Tuning an antibody against a Hyphomicrobiales transmembrane protein

The starting design is an antibody Fv that lies across several strands and neighbouring loops of its target, a transmembrane protein from Hyphomicrobiales. The target sequence may be just one domain. Nothing here was tested at the bench: every structure and every outcome comes from a model.

Target: MWRGSANIGLMCIGLLYLTAEVQGQAMTPMRGEITSYADEFAVRVAPHNPYRHRIEVAIRVYDEKFRPIRARVSDSRIGLAGGATRRVLVIVPFEGTRNRRVRICAESIPYPKATTRIRAQICGRFMARRVQ

Starting design: VH: QVQLVQSGAEVKKPGASVKVSCKVSGYTSTVYIIHWVRQAPGKGLEWMGGFLPELNFPIYAQKFQGRVTMTEDTSTDTAYMELSSLRSEDTAVYYCATLDFSSDEGSRIDPWGRGTLVTVSS VL: QSALTQPPSASGSPGQSVTISCTGTSSDIGGSDYVSWYQQHPGKAPKLMIYEVSKRPSGVPDRFSGSKSGNTASLTVSGLQAEDEADYYCSSEENYPVKYVFGTGTKVTVL

In silico complex, binder last:
Amino acid sequence: MWRGSANIGLMCIGLLYLTAEVQGQAMTPMRGEITSYADEFAVRVAPHNPYRHRIEVAIRVYDEKFRPIRARVSDSRIGLAGGATRRVLVIVPFEGTRNRRVRICAESIPYPKATTRIRAQICGRFMARRVQ
Amino acid sequence: QVQLVQSGAEVKKPGASVKVSCKVSGYTSTVYIIHWVRQAPGKGLEWMGGFLPELNFPIYAQKFQGRVTMTEDTSTDTAYMELSSLRSEDTAVYYCATLDFSSDEGSRIDPWGRGTLVTVSS
Amino acid sequence: QSALTQPPSASGSPGQSVTISCTGTSSDIGGSDYVSWYQQHPGKAPKLMIYEVSKRPSGVPDRFSGSKSGNTASLTVSGLQAEDEADYYCSSEENYPVKYVFGTGTKVTVL
């Protein structure tokens, strides 16, 4: 199975974003539209470690302006061996809206022992609609 | 090994409700989905919904929205599916099945319960 | 949500191959790697034969193979044996909500 995707992220906390063409995606899916019949919606994401070494990945949820959103996450911090993938469930409230756009991000520090630690952030973009 | 033991067959009248149970044992993962799938006599498989116990969140198929409730009792590791306002076309075998969400095999719906026959007749 | 479309029947002689199609849309088969195939004998619960398009669970013989192209998934049963006579269902996860859809089913007859 062969995928060629470039995943670009820019973290707001003193970071460099990394751009690379890799054999696989660092998280899937990278976008989507969700319909929900409840006051919350669910997204299944699958972060992937594109490096050959183990990384720790955090799952964070933001609005369109990268402000944190309260969400329930099945495993918000995961260790991934090189090339490994883990499935994570994310539940996001509508908070009184009928439509909500969110970013679900896989965040890591790929080289944590480097003098300057670079934070990587790969985000999917999702729009959810509440149907009543 | 994960085992799913379902409640016994039921006969109901139109307009009643039924609550089918599914006891889960042998669980080694902390995250998985309990799916409910039905099959009318001579018909195919129909997904009704799934319940995510770790997040206490059901996802229902649109067709059943408003008539179905899916829950779990964590003290007994027993999942429930309740279908209300029964009609004759709800006569079916009702299966529970699991999907282990914490592994790289998280798309496998396996194992399945043996099924619970619900007959709706007047 | 419409069921995934399968042919109602397929047949082959012992030792031959049968291929079953499963056609959906870009929101399920076309957009998801979470495609599965189930075998069901009369009076029994479905048995998982293929998951994630082409992976076999332990204990499923390699004569069962799966693939997809575009919005169509396929199950091939090679070296047909009498016990392969059963109903076969595909399923797919929808890409964005955690929802599933099953195919209409295919009755395989071994002649």

H: and L: mark the antibody's heavy and light chains, each numbered sequentially, and residues without a prefix are the target's. CDR-H2 covers hydrophobic L89 and I91. CDR-H3 meets R44 and the stretch from R86 to L89, while the light chain reaches R44, R87, P29 and G32 to I34. Two heavy framework glutamines rest against Y37. Each trial makes one or more swaps in the reference, the best design so far.

Trial 1. What does H:D104->W do? This CDR-H3 aspartate only grazes T85. Result: the swap is predicted to be very damaging, and the model cannot place the antibody reliably. Tryptophan adds bulk and removes a negative charge near an arginine-bearing loop, and either could be the cause.

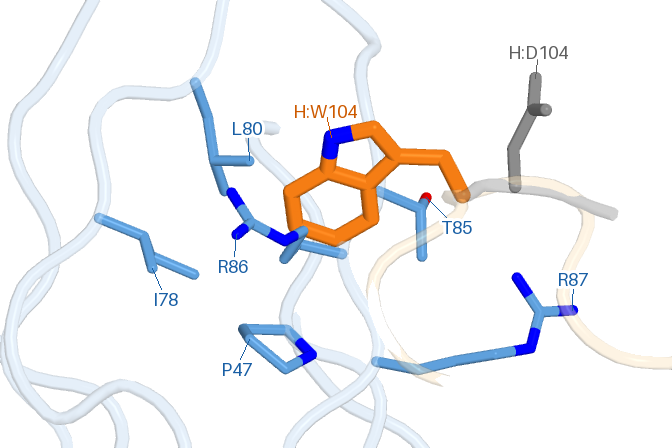
H:D104->W overlaid on the reference pose near T85, R86 and R87, with the old side chain gray, the new one orange and target residues blue. Dashes in these pictures mark polar contacts in a single prediction; some don't hold up in repeat predictions, and the text doesn't count them.

Trial 2. How does H:S103->L fare next door? The serine has no consistent contact with the target. Result: the variant ranks worse, and its pose is uncertain. Contacts do not explain this, though a larger, greasy side chain may suit the loop poorly.

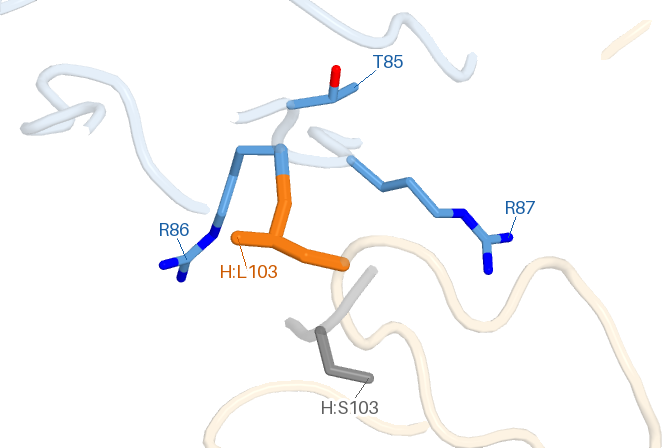
H:S103->L beside target T85, R86 and R87.

Trial 3. What about H:F101->D? The CDR-H3 phenylalanine lies against R44, R87, V88 and L89. Result: the modelled interaction gets much weaker, with no dependable pose. Although aspartate complements arginine in charge, it probably cannot replace a broad ring that covers both arginine stems and hydrophobic residues.

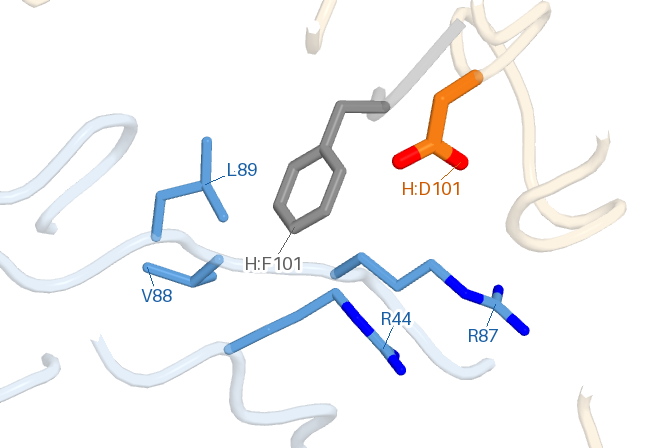
H:F101->D overlaid on the reference pose, with target R44, R87, V88 and L89.

Trial 4. What comes of H:F57->L/H:D104->E/H:S107->A? H:F57, in CDR-H2, contacts E40, A42 and I91, while H:D104 and H:S107 brush T85 and R87 respectively. Result: the set is predicted to impair binding severely and leaves the placement unresolved. Losing the ring over A42 and I91 is a plausible cause, but the swaps cannot be judged separately.

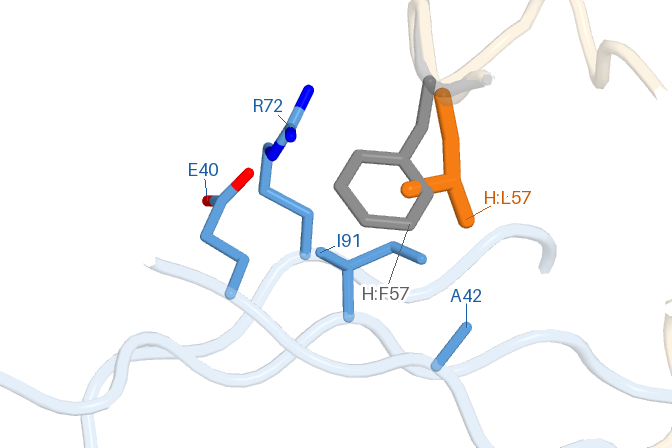
H:F57->L overlaid on the reference pose, with target E40, A42, R72 and I91.

Trial 5. What happens with H:S102->G? This CDR-H3 serine hydrogen-bonds to R86 through its backbone. Result: the swap is predicted to be advantageous and joins the reference. The bond survives, since it needs no side chain. Glycine may let the loop bend more comfortably, but no new contact accounts for the gain.

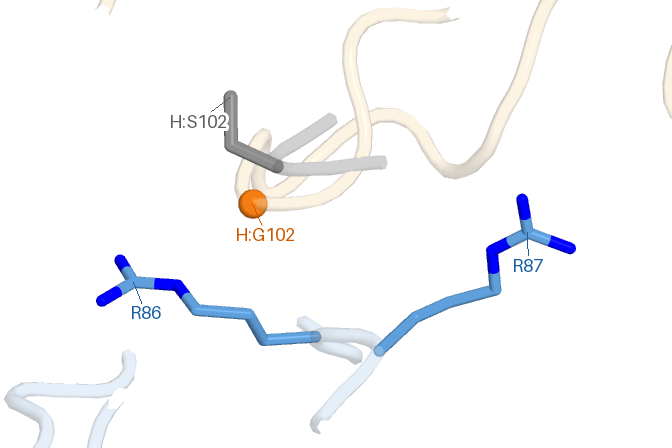
H:S102->G beside target R86 and R87.

Trial 6. How does H:S107->G/L:Y96->M/L:V98->N fare? H:S107 skims R87. In CDR-L3, L:Y96 covers G32, E33 and I34 and shares a backbone hydrogen bond with R44, which L:V98 also touches. Result: the variant ranks far worse and has no trustworthy pose. Changing both CDR3 loops at once may unsettle the fit, but no single swap can be blamed.

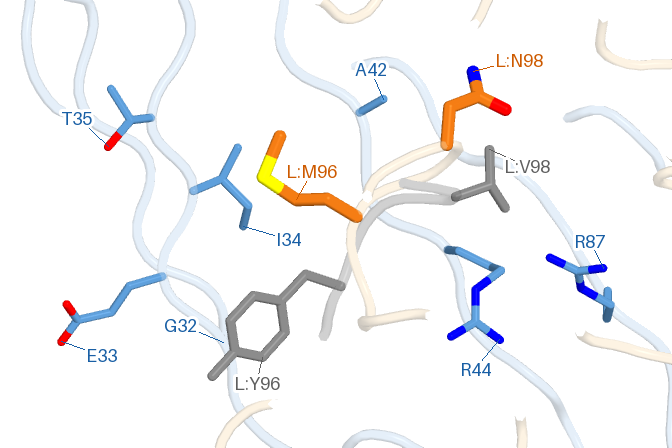
L:Y96->M/L:V98->N near target G32, E33, I34 and R44.

Trial 7. What does H:L99->D/L:N95->Y bring? H:L99, at the base of CDR-H3, hardly reaches R87, and L:N95 in CDR-L3 has no lasting target contact. Result: the pair is predicted to improve binding and is carried forward. H:D99 forms a salt bridge with R87, and L:Y95 settles against P29 and R44. Acid suits arginine and aromatic rings sit well on proline, so both may contribute.

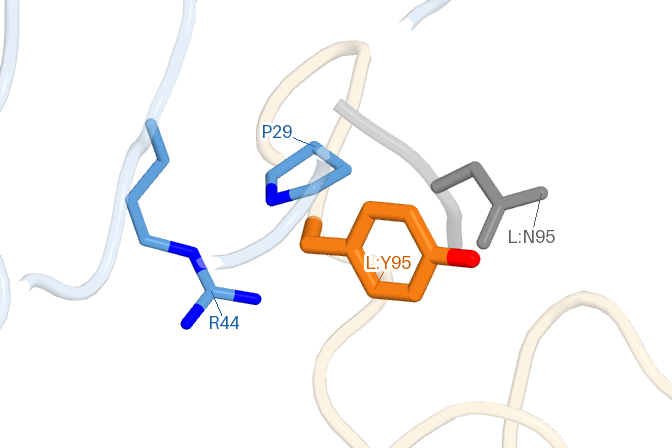
L:N95->Y with target P29 and R44.

Trial 8. What is the effect of L:Y100->D? This CDR-L3 tyrosine makes only glancing contact with R87. Result: the modelled interaction gets weaker, even though the aspartate forms a salt bridge with R44 and H:I59 now meets L89. The ring may support the antibody's own loops, or burying another charge may cost more than the bridge returns.

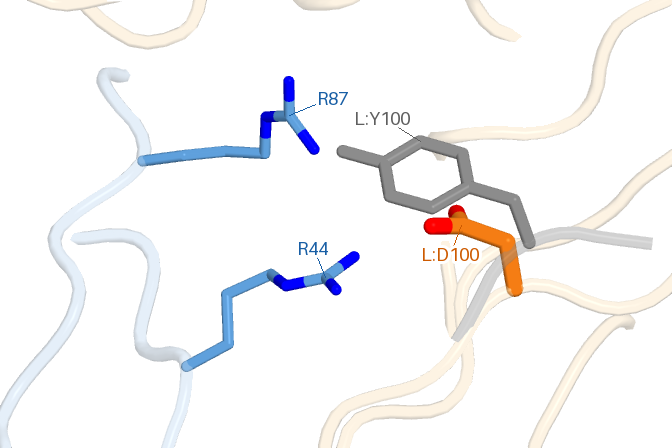
L:Y100->D with target R44 and R87.

Trial 9. What follows from H:G106->W? The CDR-H3 glycine sits at the fringe of R87. Result: the variant ranks worse. Tryptophan spreads over A46, T85, R86 and R87 and hydrogen-bonds to the T85 backbone. H:I59 reaches L89, but L:Y34 loses R87. The large ring may displace a useful contact or strain a loop that needs glycine.

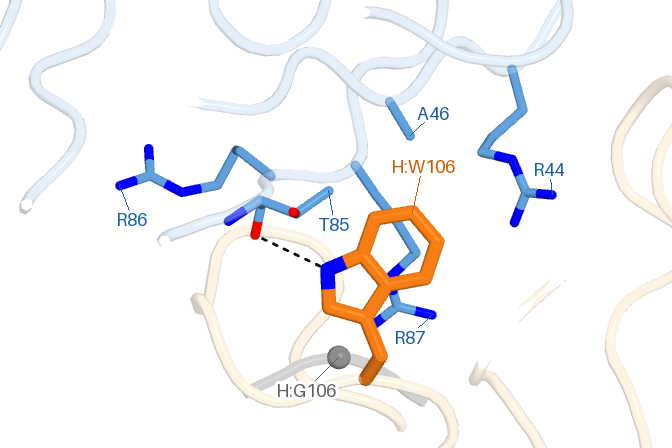
H:G106->W among target R44, A46, T85, R86 and R87.

Trial 10. How about H:F101->N/H:D104->G/L:E93->F? H:F101 still spans R44 and R87 to L89. In this reference H:D104 touches A84 and forms a salt bridge with R86, while L:E93 pairs with R44 and R87. Result: the combination is predicted to be highly damaging, and no reliable pose emerges. Removing a ring and two acids probably leaves the arginines short of partners.

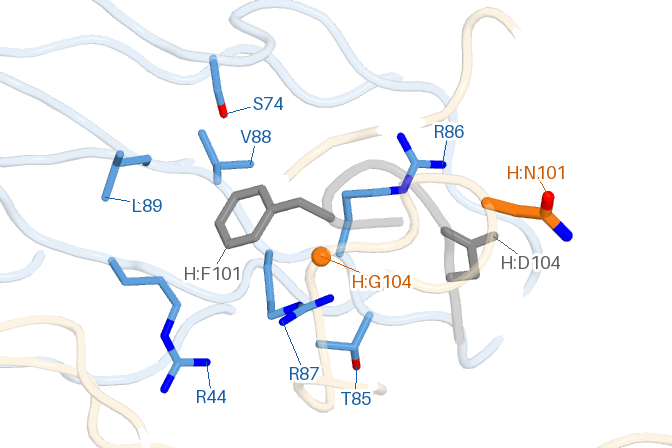
H:F101->N/H:D104->G overlaid on the reference pose, near target R44, R86, R87 and L89.

Trial 11. What does one extra methylene do in H:D99->E? The aspartate forms a salt bridge with R87. Result: the swap is predicted to impair binding. Glutamate keeps the bridge, and H:F101 picks up S74, so the contacts show no obvious fault. The shorter acid may hold its charge in place with less strain.

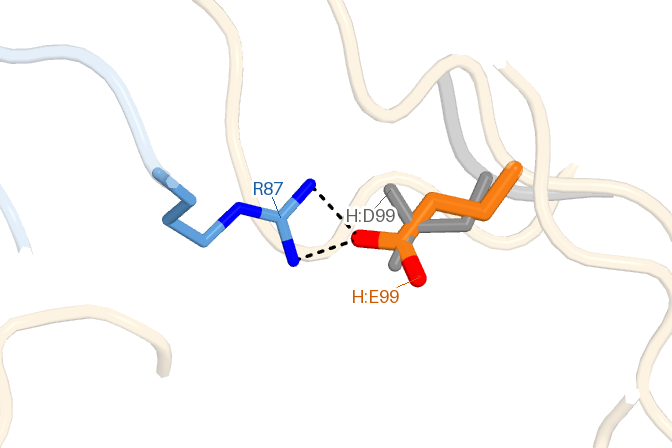
H:D99->E beside target R87.

Trial 12. What happens with H:L52->K/H:D99->E/L:Y34->R? H:L52 rests on L89, H:D99 pairs with R87, and L:Y34 in CDR-L1 leans on that same arginine. Result: the design ranks far worse, with its position left in doubt. The glutamate was already unfavorable alone. Positive charges facing a leucine and an arginine probably add to the cost.

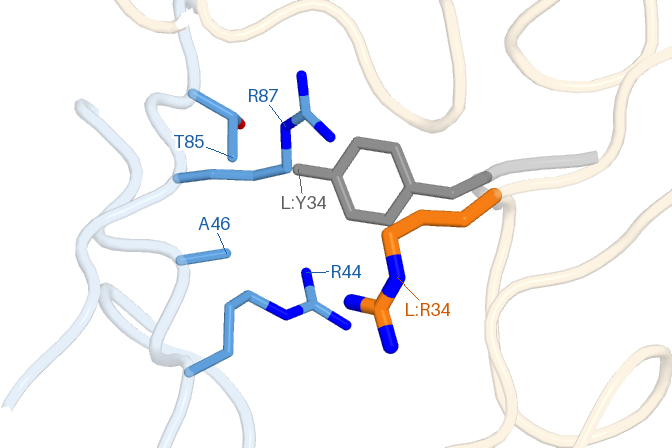
L:Y34->R overlaid on the reference pose, with target R44, A46, T85 and R87.

Trial 13. What comes of H:S103->T/L:Y96->M/L:V98->N? H:S103 lightly touches T85 and R86. L:Y96 covers P29 and G32 to I34, and L:V98 meets R44 and L89. Result: the modelled interaction gets much stronger, and this becomes the reference. H:T103 only brushes R86, L:M96 contacts I34, and L:N98 grazes T35. L:Y95 gains G32 and a hydrogen bond to the E33 backbone, while H:L55 adds contact with R72 and H:F101 leaves L89. The same light-chain swaps fared badly in trial 6, with a different heavy-chain swap and without H:D99 or L:Y95. Perhaps L:Y95 now takes over space that L:Y96 vacates, though no swap is isolated.

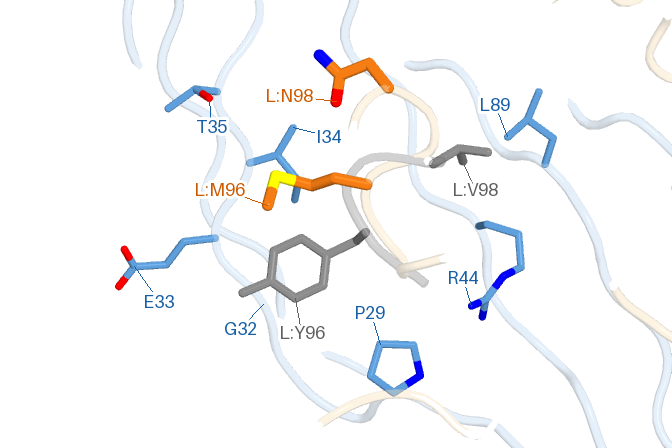
L:Y96->M/L:V98->N near target P29, G32 to T35, R44 and L89.

Trial 14. How does H:F101->Q/L:Y95->Q fare? H:F101 lies against R44 and R87. L:Y95 covers P29 and G32 and hydrogen-bonds to the backbones of E33 and R44. Result: the pair is predicted to impair binding greatly. H:Q101 merely skims R86 and R87, L:Q95 does likewise at T28 and P29, and L:Y34 loses R44. Hydrogen bonds gained from H:G102 to R86 and L:N98 to A42 apparently cannot replace the flat ring surfaces.

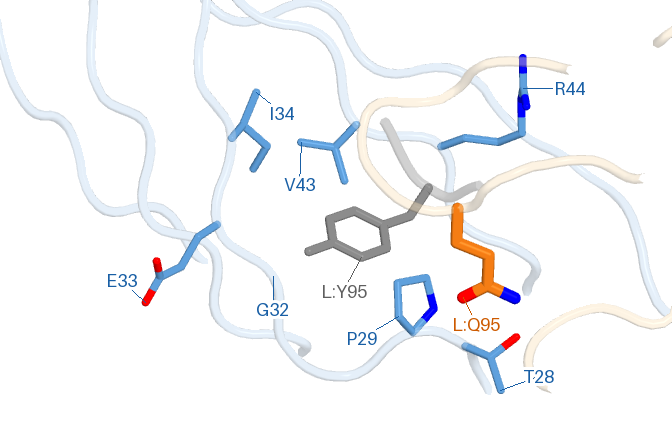
L:Y95->Q near target T28, P29, G32, E33 and R44.

Trial 15. What does H:L55->M/H:F101->Y/L:Y34->A do? H:L55 contacts R72, V73, S74 and I91, with a backbone hydrogen bond to R72. H:F101 and L:Y34 both meet R44 and R87, and L:Y34 also touches A46. Result: the variant ranks much worse. Methionine keeps the leucine's contacts, but H:Y101 retains only R87 and L:A34 loses steady contact. L:Y95 gives up G32 and E33, and H:Q62 no longer rests on Y37. L:E93 and L:Y95 move against R44 and L:M96 against G32, but the lost aromatic cover on the arginines likely matters more.

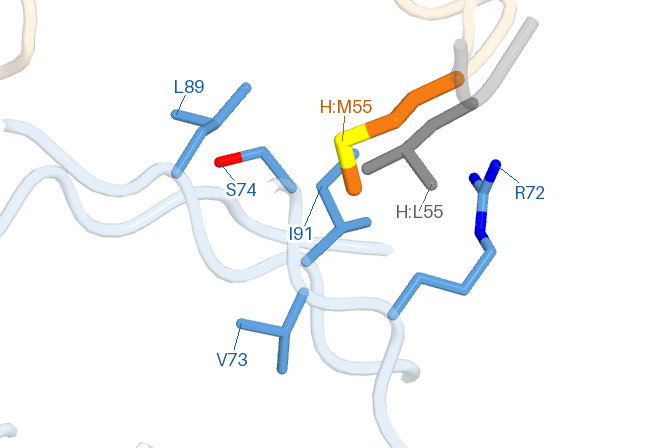
H:L55->M with target R72, V73, S74, L89 and I91.

Trial 16. What about H:E54->G/H:F101->Y/L:Y95->M? H:E54 in CDR-H2 just reaches S74, H:F101 covers R44 and R87, and L:Y95 engages P29, G32, E33 and R44. Result: the set is predicted to be damaging. H:G54 makes no steady contact, while H:Y101 keeps both arginines and adds V88. L:M95 only grazes P29 and R44, H:Q62 loses Y37 and L:P97 loses L89, although contacts appear at S74, E40 and R87. Losing the L:Y95 ring is a plausible but unisolated cause.

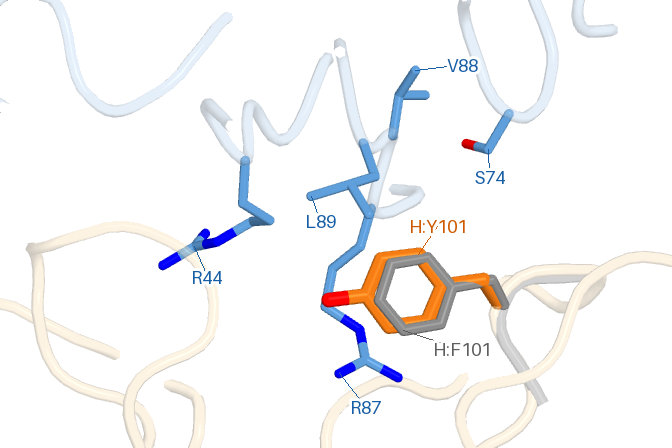
H:F101->Y with target R44, S74, R87, V88 and L89.

The best design is the one from trial 13, carrying H:L99->D/H:S102->G/H:S103->T/L:N95->Y/L:Y96->M/L:V98->N. It ranks far better than the start, and its interface is predicted with confidence.

Final design: VH: QVQLVQSGAEVKKPGASVKVSCKVSGYTSTVYIIHWVRQAPGKGLEWMGGFLPELNFPIYAQKFQGRVTMTEDTSTDTAYMELSSLRSEDTAVYYCATDDFGTDEGSRIDPWGRGTLVTVSS VL: QSALTQPPSASGSPGQSVTISCTGTSSDIGGSDYVSWYQQHPGKAPKLMIYEVSKRPSGVPDRFSGSKSGNTASLTVSGLQAEDEADYYCSSEEYMPNKYVFGTGTKVTVL

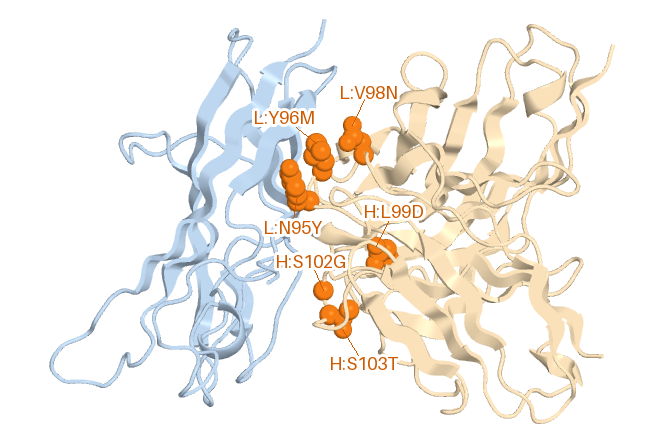
The final complex, with the target pale blue, the antibody pale orange and side chains that differ from the start as orange spheres.

So what does this target want? The predictions favor meeting R44, R86 and R87 with both acids and rings. H:D99, H:D104 and L:E93 supply salt bridges, with aspartate preferred over glutamate at H:99, while H:F101 and L:Y34 lie against R44 and R87. They also favor tyrosine at L:95, over P29 and G32, with L:M96 on I34 and L:N98 alongside, a pairing that helped only as part of a larger set. The best design keeps hydrophobic H:L52, H:L55, H:F57 and L:P97 over the patch around A42, L89 and I91, and the framework glutamines on Y37.

The predictions favor small residues along CDR-H3, including glycine at H:102, and disfavor tryptophan at H:104 or H:106 and leucine at H:103. They argue against trading the rings at H:101 or L:100 for acids and, less directly, against adding positive charge near R87 and L89. An extra contact or salt bridge is not enough by itself to improve predicted binding.